The target is UreD, a bacterial accessory protein that helps urease acquire its nickel. The site of interest combines an exposed strand with an alanine-rich helix and loop near the N-terminus.

Target sequence: MPADARNAAAAASSAGRSRWTGELRLEVAQREGRSYAARQFHEGALRVLRPHYLDRSGQVTYTVINPGGAYFGADTYLLDVTVERDASLALTTQSATKVYRTPQGPAAQEMTVRLGPGAVLEYVPDQLIVYRGGSYVQRTRVDMDPTASLVLAEVVTPGWSPTGESFAYDELRMRTEVRVLPPAVAASSSSSARTLPSSEGSRSSQETQGEQVTRGTDPVARIPGARPRRLVVDQLRIHPDAHGDLTGVGFMEGHSHTGQLLIADARLDEDVYEQLVQLVDASDTHSGITRAGAGEPYGVRCVCARSLADSTEAISALHRAVVNALRQRWRDQPPLRLRKY

Starting binder, a 94-residue minibinder: SDEDEKELKKFLSYVLIEVLDKDGNILSSFLKFMKEKESVEDVIKDYLKIKKVKDLDEYKKLLKEKGYEVKEEKLIKGEDPHVERIRIVPKGSN

In silico complex, binder last:
């Protein structure tokens, strides 16, 4: 790689080198029922294509691309997404995330997500492919308002090698943490006063939400002293050499592909859960589905499904069926139609 | 597409900052739609925070030291939206 291409990116940075080989920051807001990227920034190996509106719901769809084609050793990648009050985002990728051989040390992705009141994020990327000799670390952190809606749907392949050998990569670590923010403060508070309720107001959260004065990208006021609460942590670690035979009984149960589906939404009631169980049972996968999470912090419920299959397509079909069922139940929204031929 | 352009025209104005290489490839971009009462200077401050630079004069000095220059270009059609486009290019670029 010629030094002048990297120097152009570094020249646009402050006194040090950029920490990120690819940096994408996306802030989605809503105006008059339509979502849009009010602020977006990219530098290097992560950016978005222009937005699309795939239906009449006002949801915006963005597709992430990597101009570099793959992730490389010792490089770091940031995906920073904010979905503001009442905005709705479908976020996908143009192709599989590929991690090439990493002799310099692991490639790493950090994804941070902030969901405001009534915000919707459906994150449905293409599969992850770790090449022979690759090591990859992925960390995802979500901070969501109790009224927000989250779907994370990811697929991990057995990787790639020149000889077709599965699990030829060195190590994969993926960790997702979802926290729920304390409820938003009622909007009638004085705009100039820094109200310091020292906290006895647990009953103030019972006000009816009639009218919202906070719009778009404005910060959401929250009860001082109340803290984010952890909803769920999901972890996946695959270390082929350290685990021995991955195709044996137990870990992969002889399958090649694994999927993770994580749903966080206060509306995950018994009827919704039973429908999701039926979708899992009807799928061409070996999946477990459960109510997950540490209690129901601020009223948010969590459902997780872990899938085993012999193709990306089988897992993706299940993930689409779930997204579409939730869209129909909660938003009367048409099926998600991602055209990826 | 035409629908995407229609939606952009609903906004009064935005700022677009691009960093290009010698071949005209976009290496970095920043786009922000301006809120009511927000100025171009306010949006540039947001960008400078991302770049971790105190102010625009400092940023221009750093760019000159690296062989880059700032070209301001307005893509105004006189209708809407108003676009303030700032390009950062290697010196001697066309």
């Amino acid at each position: 790689m010629p030094a002048d291409a990297r120097n152009a990116a570094a020249a646009a940075s402050s006194a040090g080198r950029s920490r990120w080989t690819g940096e994408l920051r996306l802030e989605v807001a809503q105006r008059e029922g339509r979502s849009y990227a009010a602020r977006q920034f990219h530098e290097g190996a992560l950016r978005v294509l222009r937005p699309h509106y795939l239906d009449r719901s006002g949801q915006v769809t963005y597709t992430v691309i990597n101009p570099g084609g793959a992730y490389f050793g010792a490089d770091t990648y940031l995906l920073d997404v904010t979905v503001e009050r009442d905005a709705s985002l479908a976020l996908t990728t143009q192709s599989a995330t590929k991690v090439y051989r990493t002799p310099q040390g692991p490639a790493a992705q950090e994804m941070t997500v902030r969901l405001g009141p009534g915000a919707v994020l459906e994150y449905v990327p293409d599969q992850l492919i770790v090449y022979r000799g690759g090591s990859y670390v992925q960390r995802t952190r979500v901070d969501m308002d109790p009224t927000a809606s989250l779907v994370l749907a990811e697929v991990v392949t057995p990787g790639w090698s020149p000889t077709g050998e599965s699990f030829a990569y060195d190590e994969l670590r993926m960790r997702t943490e979802v926290r729920v923010l304390p409820p938003a403060v009622a909007a009638s508070s004085s705009s100039s006063a820094r109200t310091l309720p020292s906290s006895e107001g647990s009953r103030s959260s019972q006000e009816t939400q009639g009218e919202q004065v906070t719009r778009g990208t404005d910060p959401v006021a929250r009860i001082p002293g109340a803290r984010p609460r952890r909803l769920v942590v999901d972890q996946l670690r695959i270390h082929p050499d350290a685990h021995g035979d991955l195709t044996g009984v137990g870990f992969m149960e002889g399958h090649s592909h694994t999927g993770q589906l994580l749903i966080a939404d206060a509306r995950l009631d018994e009827d919704v859960y039973e429908q999701l169980v039926q979708l899992v049972d009807a799928s061409d996968t070996h999946s477990g589905i459960t109510r997950a999470g540490a209690g129901e912090p601020y009223g948010v419920r969590c459902v997780c499904a872990r899938s085993l299959a012999d193709s990306t397509e089988a897992i993706s079909a299940l993930h689409r069926a779930v997204v579409n069922a939730l869209r129909q139940r909660w938003r009367d929204q048409p099926p998600l139609r991602l055209r990826k031929y | 597409s035409d629908e995407d352009e229609k939606e952009l025209k609903k906004f009064l104005s935005y700022v677009l900052i691009e960093v290009l290489d010698k071949d005209g490839n976009i290496l970095s971009s920043f786009l922000k739609f301006m809120k009511e009462k927000e100025s171009v200077e306010d949006v540039i401050k947001d960008y400078l925070k991302i770049k971790k630079v105190k102010d625009l004069d400092e940023y221009k000095k750093l760019l000159k030291e690296k062989g880059y220059e700032v070209k301001e270009e307005k893509l105004i059609k006189g209708e809407d939206p108003h676009v303030e486009r700032i390009r950062i290019v290697p010196k001697g670029s066309n």

All structures and binding effects here are computed, and none is measured. Initially, binder L27, S29, L31 and F33 form backbone hydrogen bonds with target G44, H42, Q40 and A38, pairing the binder's second strand with the target's. Binder F30, I50 and K51 gather around target F41, while the binder's third helix meets target A11 and A12. Each mutant is built on the running best, which begins as this design.

## Mutant 1: positions 30 and 32

Changing F to E at position 30 and K to Y at position 32 strongly disfavors predicted binding. Both lie in the pairing strand, where F30 rests against target R39 and F41, and K32 only grazes target A38 and R39. The mutant cannot be placed reliably, so its contacts are unknown. Trading an aromatic ring for a charge beside target F41 is plausibly costly, though either change could be responsible.

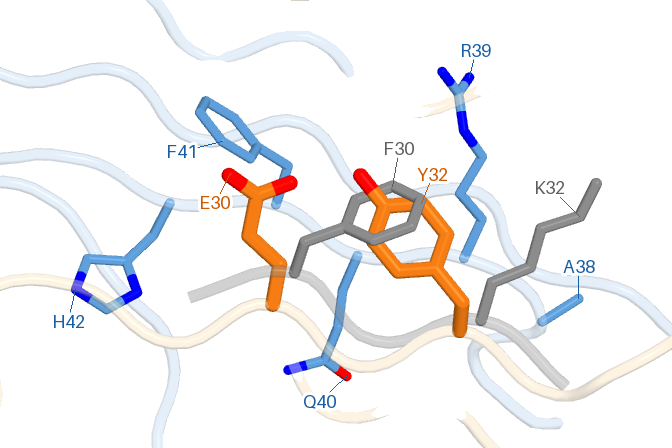
F30E and K32Y, laid onto the earlier pose near target A38 to H42, with old side chains gray, new ones orange and target residues blue. These views use one predicted model apiece and draw its polar contacts as dashes; the description keeps to bonds found in a majority of the models.

## Mutant 2: positions 28 and 68

The binder with S to N at position 28 and Y to W at position 68 is predicted to underperform the running best by far. Binder S28 hydrogen bonds to the backbone of target H42, and Y68, in the third strand, to that of target A8. No dependable pose emerges. Both changes replace a hydroxyl and add bulk, which may spoil these close fits.

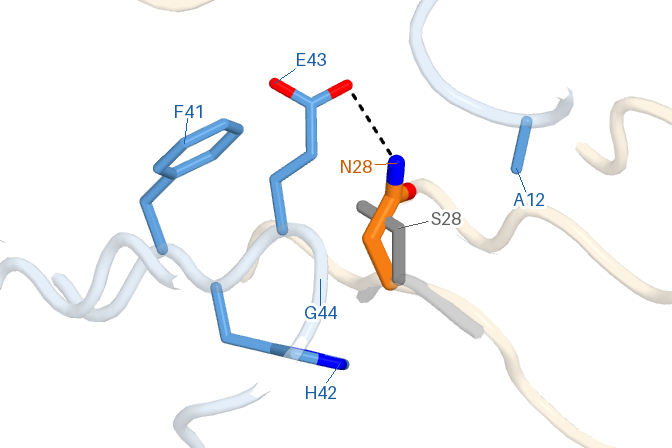
S28N near target F41, H42, E43 and G44.

## Mutant 3: positions 32 and 35

For K to T at position 32 with K to M at position 35, the computed verdict is strongly detrimental, and the binder's placement becomes uncertain. Binder K35, in a loop, hydrogen bonds to target T217, a role methionine cannot fill. The shorter threonine may also fail to reach target R39, but the two effects cannot be separated.

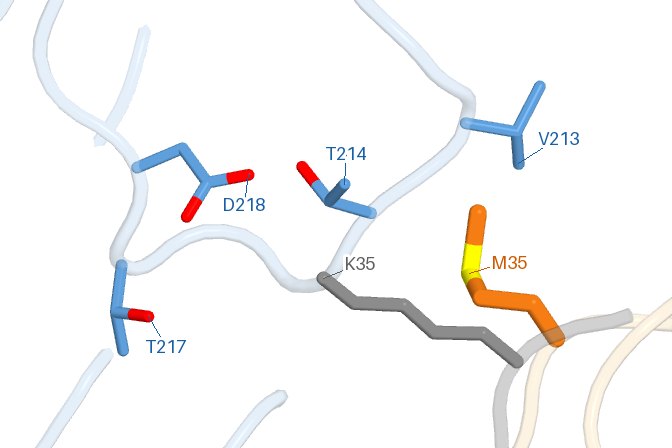
K35M near target T214, T217 and D218.

## Mutant 4: positions 29 and 30

Carrying S to E at position 29 and F to M at position 30, the binder is predicted to be much weaker than the running best. Binder S29 holds target H42 through both backbone and side chain. With no trustworthy pose, we can only infer that glutamate is too long here, or that flexible methionine poorly replaces the ring against target F41.

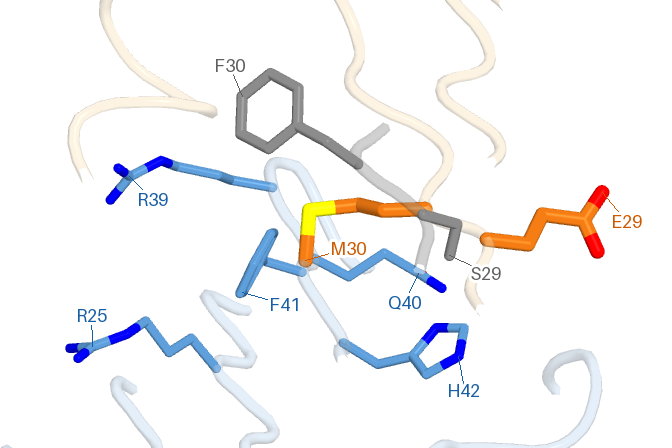
S29E and F30M, laid onto the earlier pose near target R39, Q40, F41 and H42.

## Mutant 5: positions 8 and 32

Predicted binding with L to F at position 8 and K to R at position 32 improves. Binder L8, in the first helix, has no lasting hold on the target, whereas F8 lies against target R34 and Y36. Binder R32 turns a glancing contact into packing against target R39. Elsewhere, binder I50 gains target R39 and binder K51 loses target S13.

Aromatic rings suit tyrosine and arginine neighbors, and two arginines can stack despite their like charges, so either change could help. Both carry forward in the new running best.

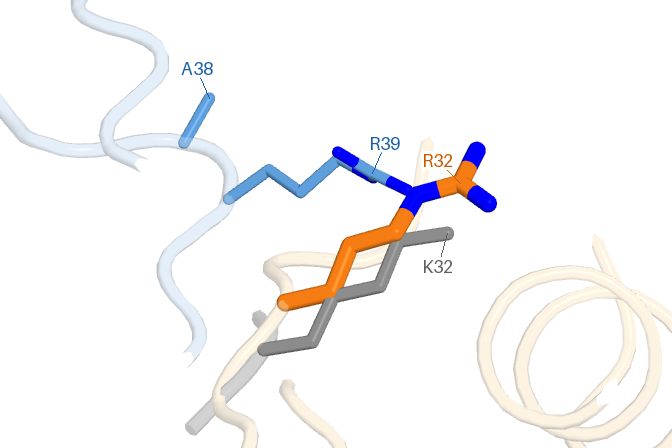
K32R near target A38 and R39.

## Mutant 6: positions 50 and 51

With I to M at position 50 and K to Q at position 51, expected affinity shows no real departure from the running best. In the second helix, binder M50 keeps target F41 but releases R39. Binder Q51 gives up target F41 and the salt bridge to target E43, hydrogen bonding with target S13 and S14 instead. These polar contacts may offset the losses. Neither change is kept.

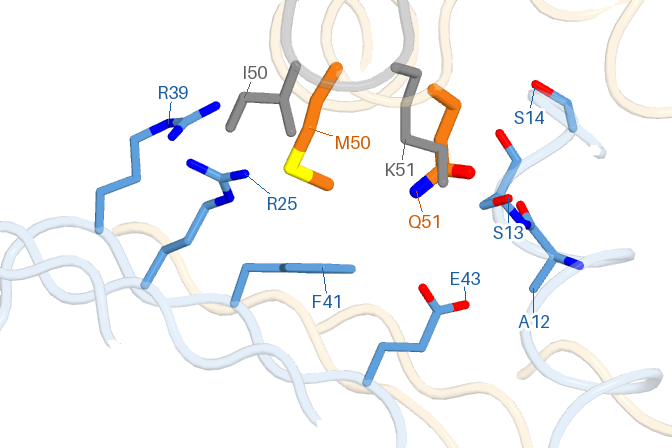
K51Q and I50M near target S13, S14, R39, F41 and E43.

## Mutant 7: positions 31 and 51

Changing L to Q at position 31 and K to H at position 51 has a roughly neutral influence on predicted binding. Binder Q31 preserves leucine's backbone pairing and packing with target Q40. Binder H51 loses the salt bridge but touches target S13, S14 and F41 and forms a backbone hydrogen bond with target A15. Again the bridge seems replaceable, and the running best stands.

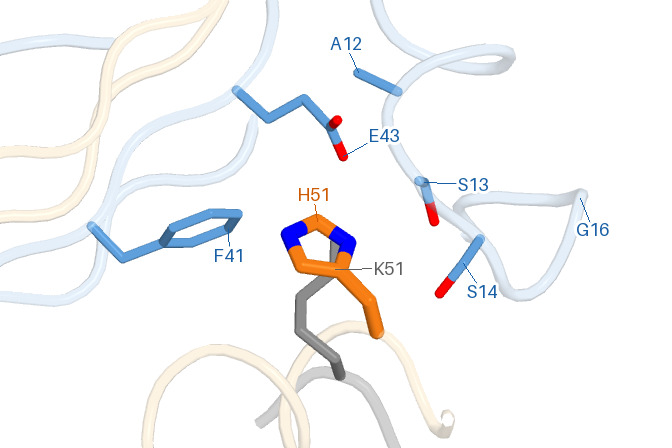
K51H near target S13, S14, F41 and E43.

## Mutant 8: positions 8 and 51

The binder with F to L at position 8 and K to W at position 51 falls far short of the running best in the prediction. Restoring leucine removes the contacts with target R34 and Y36. Binder W51 leaves target F41 and leans on target R17 and E43, with no salt bridge. The pose shifts, and binder S28 loses its bond to target H42. Tryptophan may be too bulky, but the lost ring at position 8 may matter too.

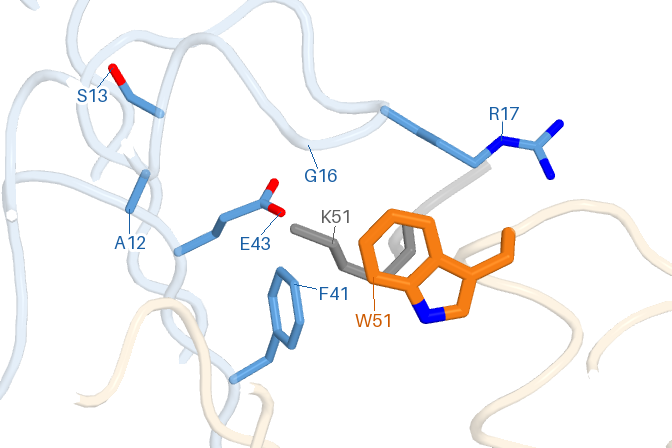
K51W near target R17, F41 and E43.

## Mutant 9: positions 32 and 33

The computed verdict on R to M at position 32 with F to L at position 33 is detrimental. Binder M32 still meets target R39. Binder L33 retains target Y36 and the backbone bond to A38, but no longer touches target A37. A smaller side chain probably covers this patch less fully, and methionine lacks arginine's flat stacking group. Neither change is kept.

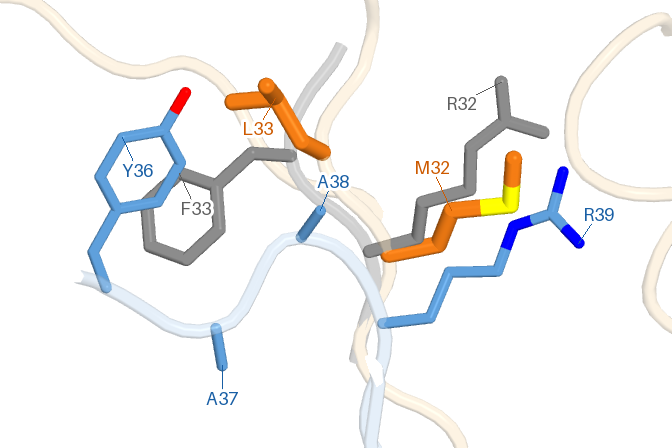
F33L and R32M near target Y36, A37, A38 and R39.

## Mutant 10: positions 31 and 50

Carrying L to N at position 31 and I to L at position 50, the binder is expected to be weaker than the running best. Binder N31 still pairs with target Q40, and binder L50 still touches target R39 and F41. The contacts are unchanged and do not explain the decline. One possibility is that asparagine, which generally favors strands less than leucine or glutamine, loosens the pairing strand.

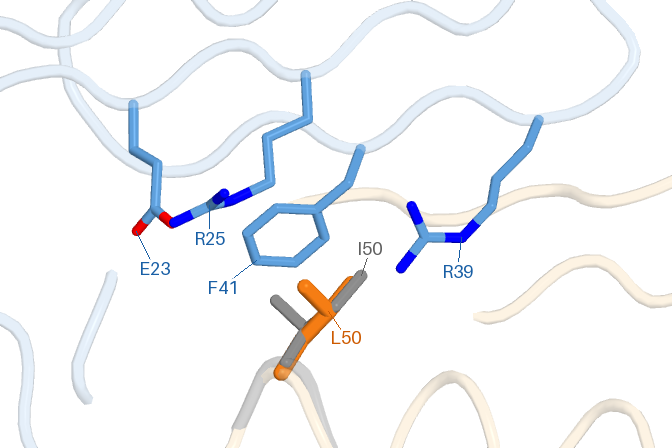
I50L near target R25, R39 and F41.

## Mutant 11: positions 41 and 83

Modelled binding with E to K at position 41 and V to I at position 83 improves. Neither binder position, in the second helix and fourth strand respectively, has a lasting target contact before or after. Elsewhere, binder Y14 gains a hydrogen bond to the backbone of target A37, binder V19 meets target A12, and binder F30 meets target R39. Binder D46 loses a salt bridge to that arginine.

The benefit is presumably indirect, perhaps through the binder's internal packing or charge balance. Both changes join the running best.

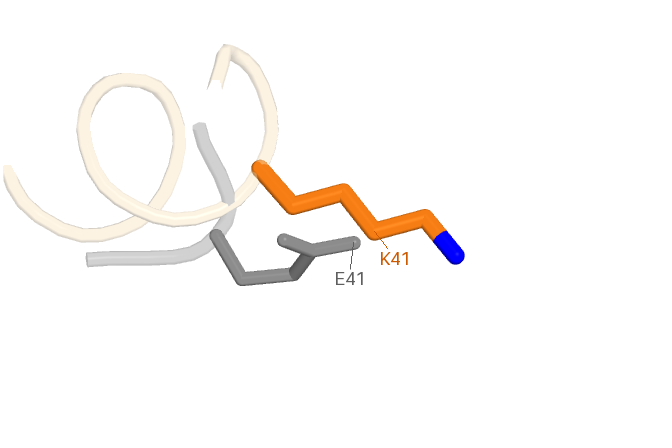
E41K, with no target residue close enough to draw.

## Mutant 12: positions 66 and 81

With K to E at position 66 and P to G at position 81, predicted affinity declines from the running best. Binder K66, in the third helix, only brushes target A11 and A15, while E66 settles against A11. Loop position 81 stays off the target. Farther away, binder F11 loses target R31 and Y36, and binder Y14 loses its bond to target A37. Either the charge reversal or a more flexible loop might unsettle that end of the interface.

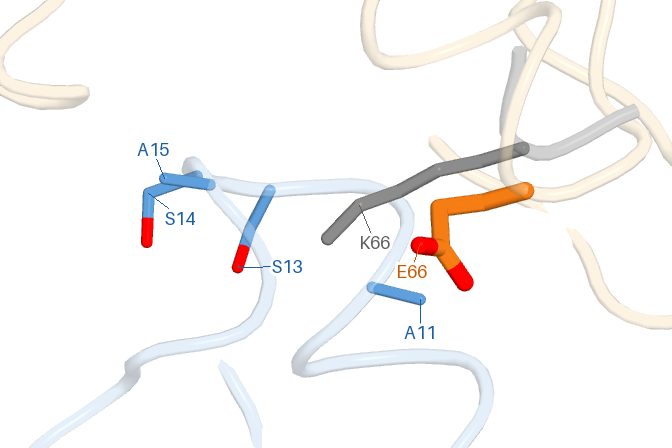
K66E near target A11, S13, S14 and A15.

## Mutant 13: positions 34 and 66

Changing M to F at position 34 and K to E at position 66 disfavors predicted binding. Binder loop position 34 engages the target with neither side chain, and E66 only skims target S14. Binder F11 again loses target Y36, binder Y14 loses target A37, and binder F30 loses target R39. A second decline with E66 casts suspicion on the glutamate.

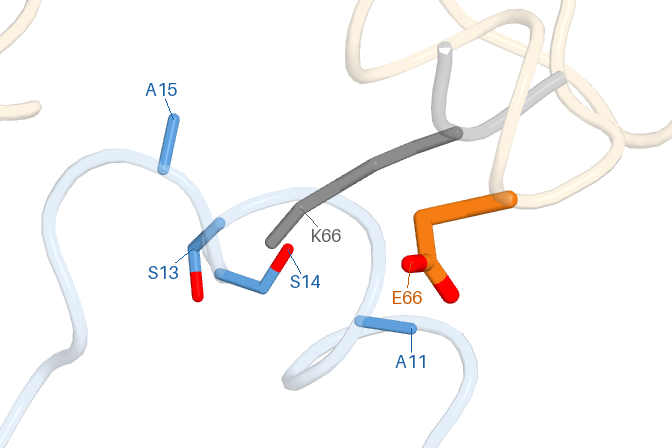
K66E beside target A11 and S13 to A15.

## Mutant 14: positions 66 and 82

The binder with K to E at position 66 and H to L at position 82 is computed to trail the running best by a wide margin. Binder E66 now has no stable target contact, and position 82, in the fourth strand, has none before or after. The pose moves, and binder F11 and Y14 lose their hold on target R31, Y36 and A37. The larger drop suggests that L82 adds a cost, perhaps within the binder's fold.

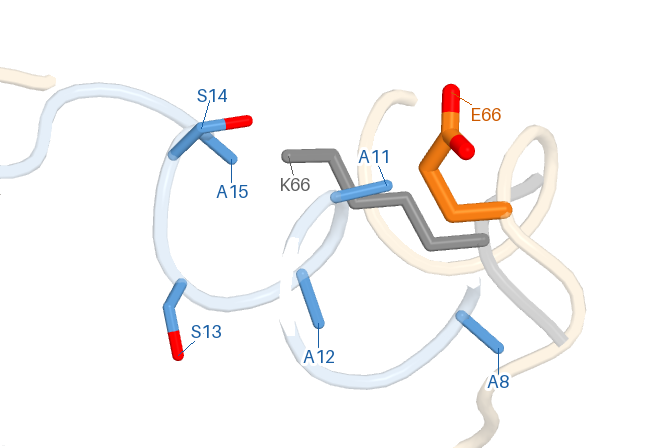
K66E near target A8, A11, A12 and A15.

## Mutant 15: positions 34 and 85

For M to F at position 34 with R to Y at position 85, the predicted effect is inconsequential. Neither the loop position nor the fourth-strand position holds the target, before or after. Binder Y47 and K51 gain target F41, and the salt bridge from binder D46 to target R39 forms. Meanwhile, binder L12, Y14 and V19 lose target Y36, A37 and A12, respectively. The exchanges appear to balance, and the running best stays.

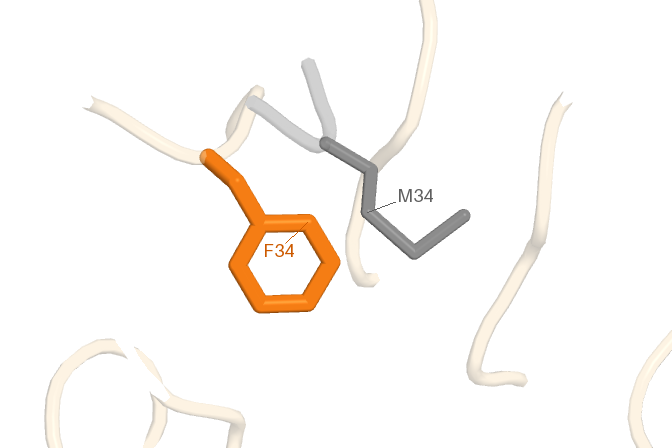
M34F, with no target residue near enough to show.

## Mutant 16: positions 66 and 85

Carrying K to E at position 66 and R to Y at position 85, the binder is predicted to be weaker than the running best. Binder E66 rests on target A11, and Y85 stays clear of the target. Binder F11 and L12 both lose target Y36, and binder S29 loses one hydrogen bond to target H42.

Since F34 and Y85 are tolerated together, yet each fares worse with E66, glutamate is the likely liability. Every E66 mutant also loses the contact between binder F11 and target Y36, although the local contacts do not show why.

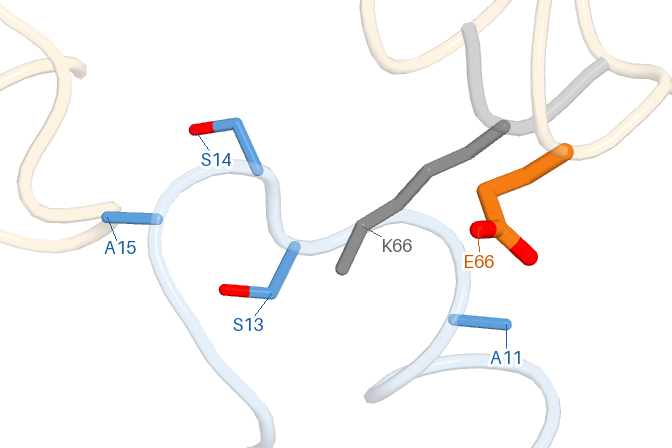
K66E with nearby target A11, S13, S14 and A15.

## Mutant 17: positions 35 and 62

Predicted binding with K to P at position 35 and L to Y at position 62 worsens sharply. In the running best, binder K35 has no persistent target contact, and L62, in the third helix, lies against target A15. The mutant adopts a different pose, with P35 against target A292, G293 and A294, and Y62 hydrogen bonded to target E253. Proline may distort the loop after the pairing strand, or tyrosine may crowd the small alanine.

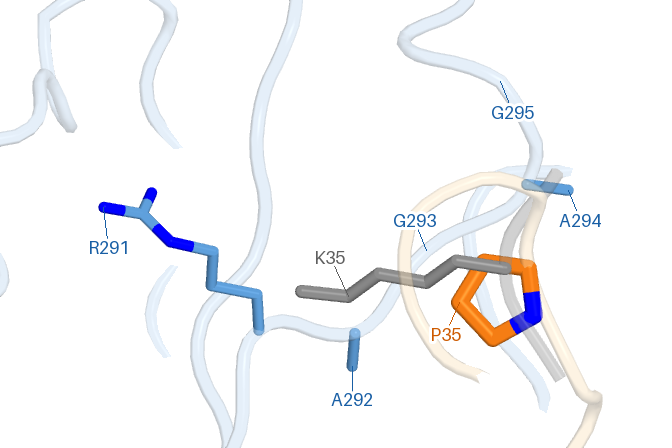
K35P, with the old binder laid onto the new pose near target A292, G293 and A294.

## What the target wants

The overall best is mutant 11, which ranks above the start and has a confidently predicted interface. It carries L to F at position 8, K to R at position 32, E to K at position 41 and V to I at position 83.

Final sequence: SDEDEKEFKKFLSYVLIEVLDKDGNILSSFLRFMKEKESVKDVIKDYLKIKKVKDLDEYKKLLKEKGYEVKEEKLIKGEDPHIERIRIVPKGSN

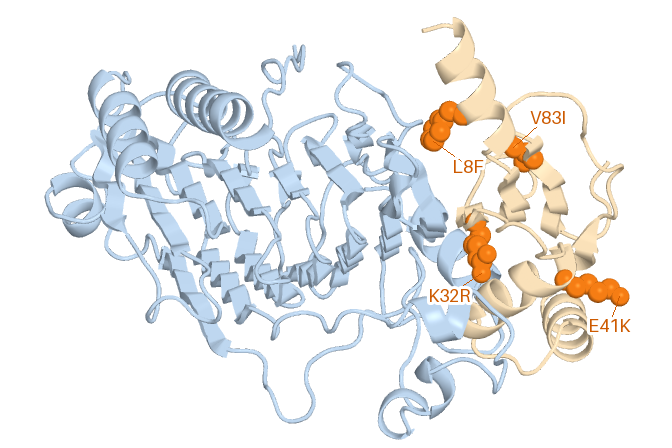
The whole final complex, with the target pale blue, the binder pale orange and side chains that differ from the start as orange spheres.

The predictions favor a binder strand, positions 27 to 33, paired with target A38 to G44. Along it they favor serines at 28 and 29 for target H42, phenylalanine at 30 for target F41, leucine or glutamine at 31, arginine at 32, and phenylalanine at 33. Binder F8, F11 and L12 add aromatic and aliphatic cover around target Y36, while binder V19, L27, L62 and Y68 meet the N-terminal alanines. Position 50 suits isoleucine or methionine against target F41, and position 51 accepts lysine, glutamine or histidine. Away from the interface, K41 and I83 are favored as a pair.

The clearest single thing to avoid is glutamate at binder position 66. The predictions also caution against losing the rings at 8, 30 and 33, enlarging the serines, adding bulk at 51 or 62, and placing proline at 35. Because every change comes with a partner, these preferences remain inferences.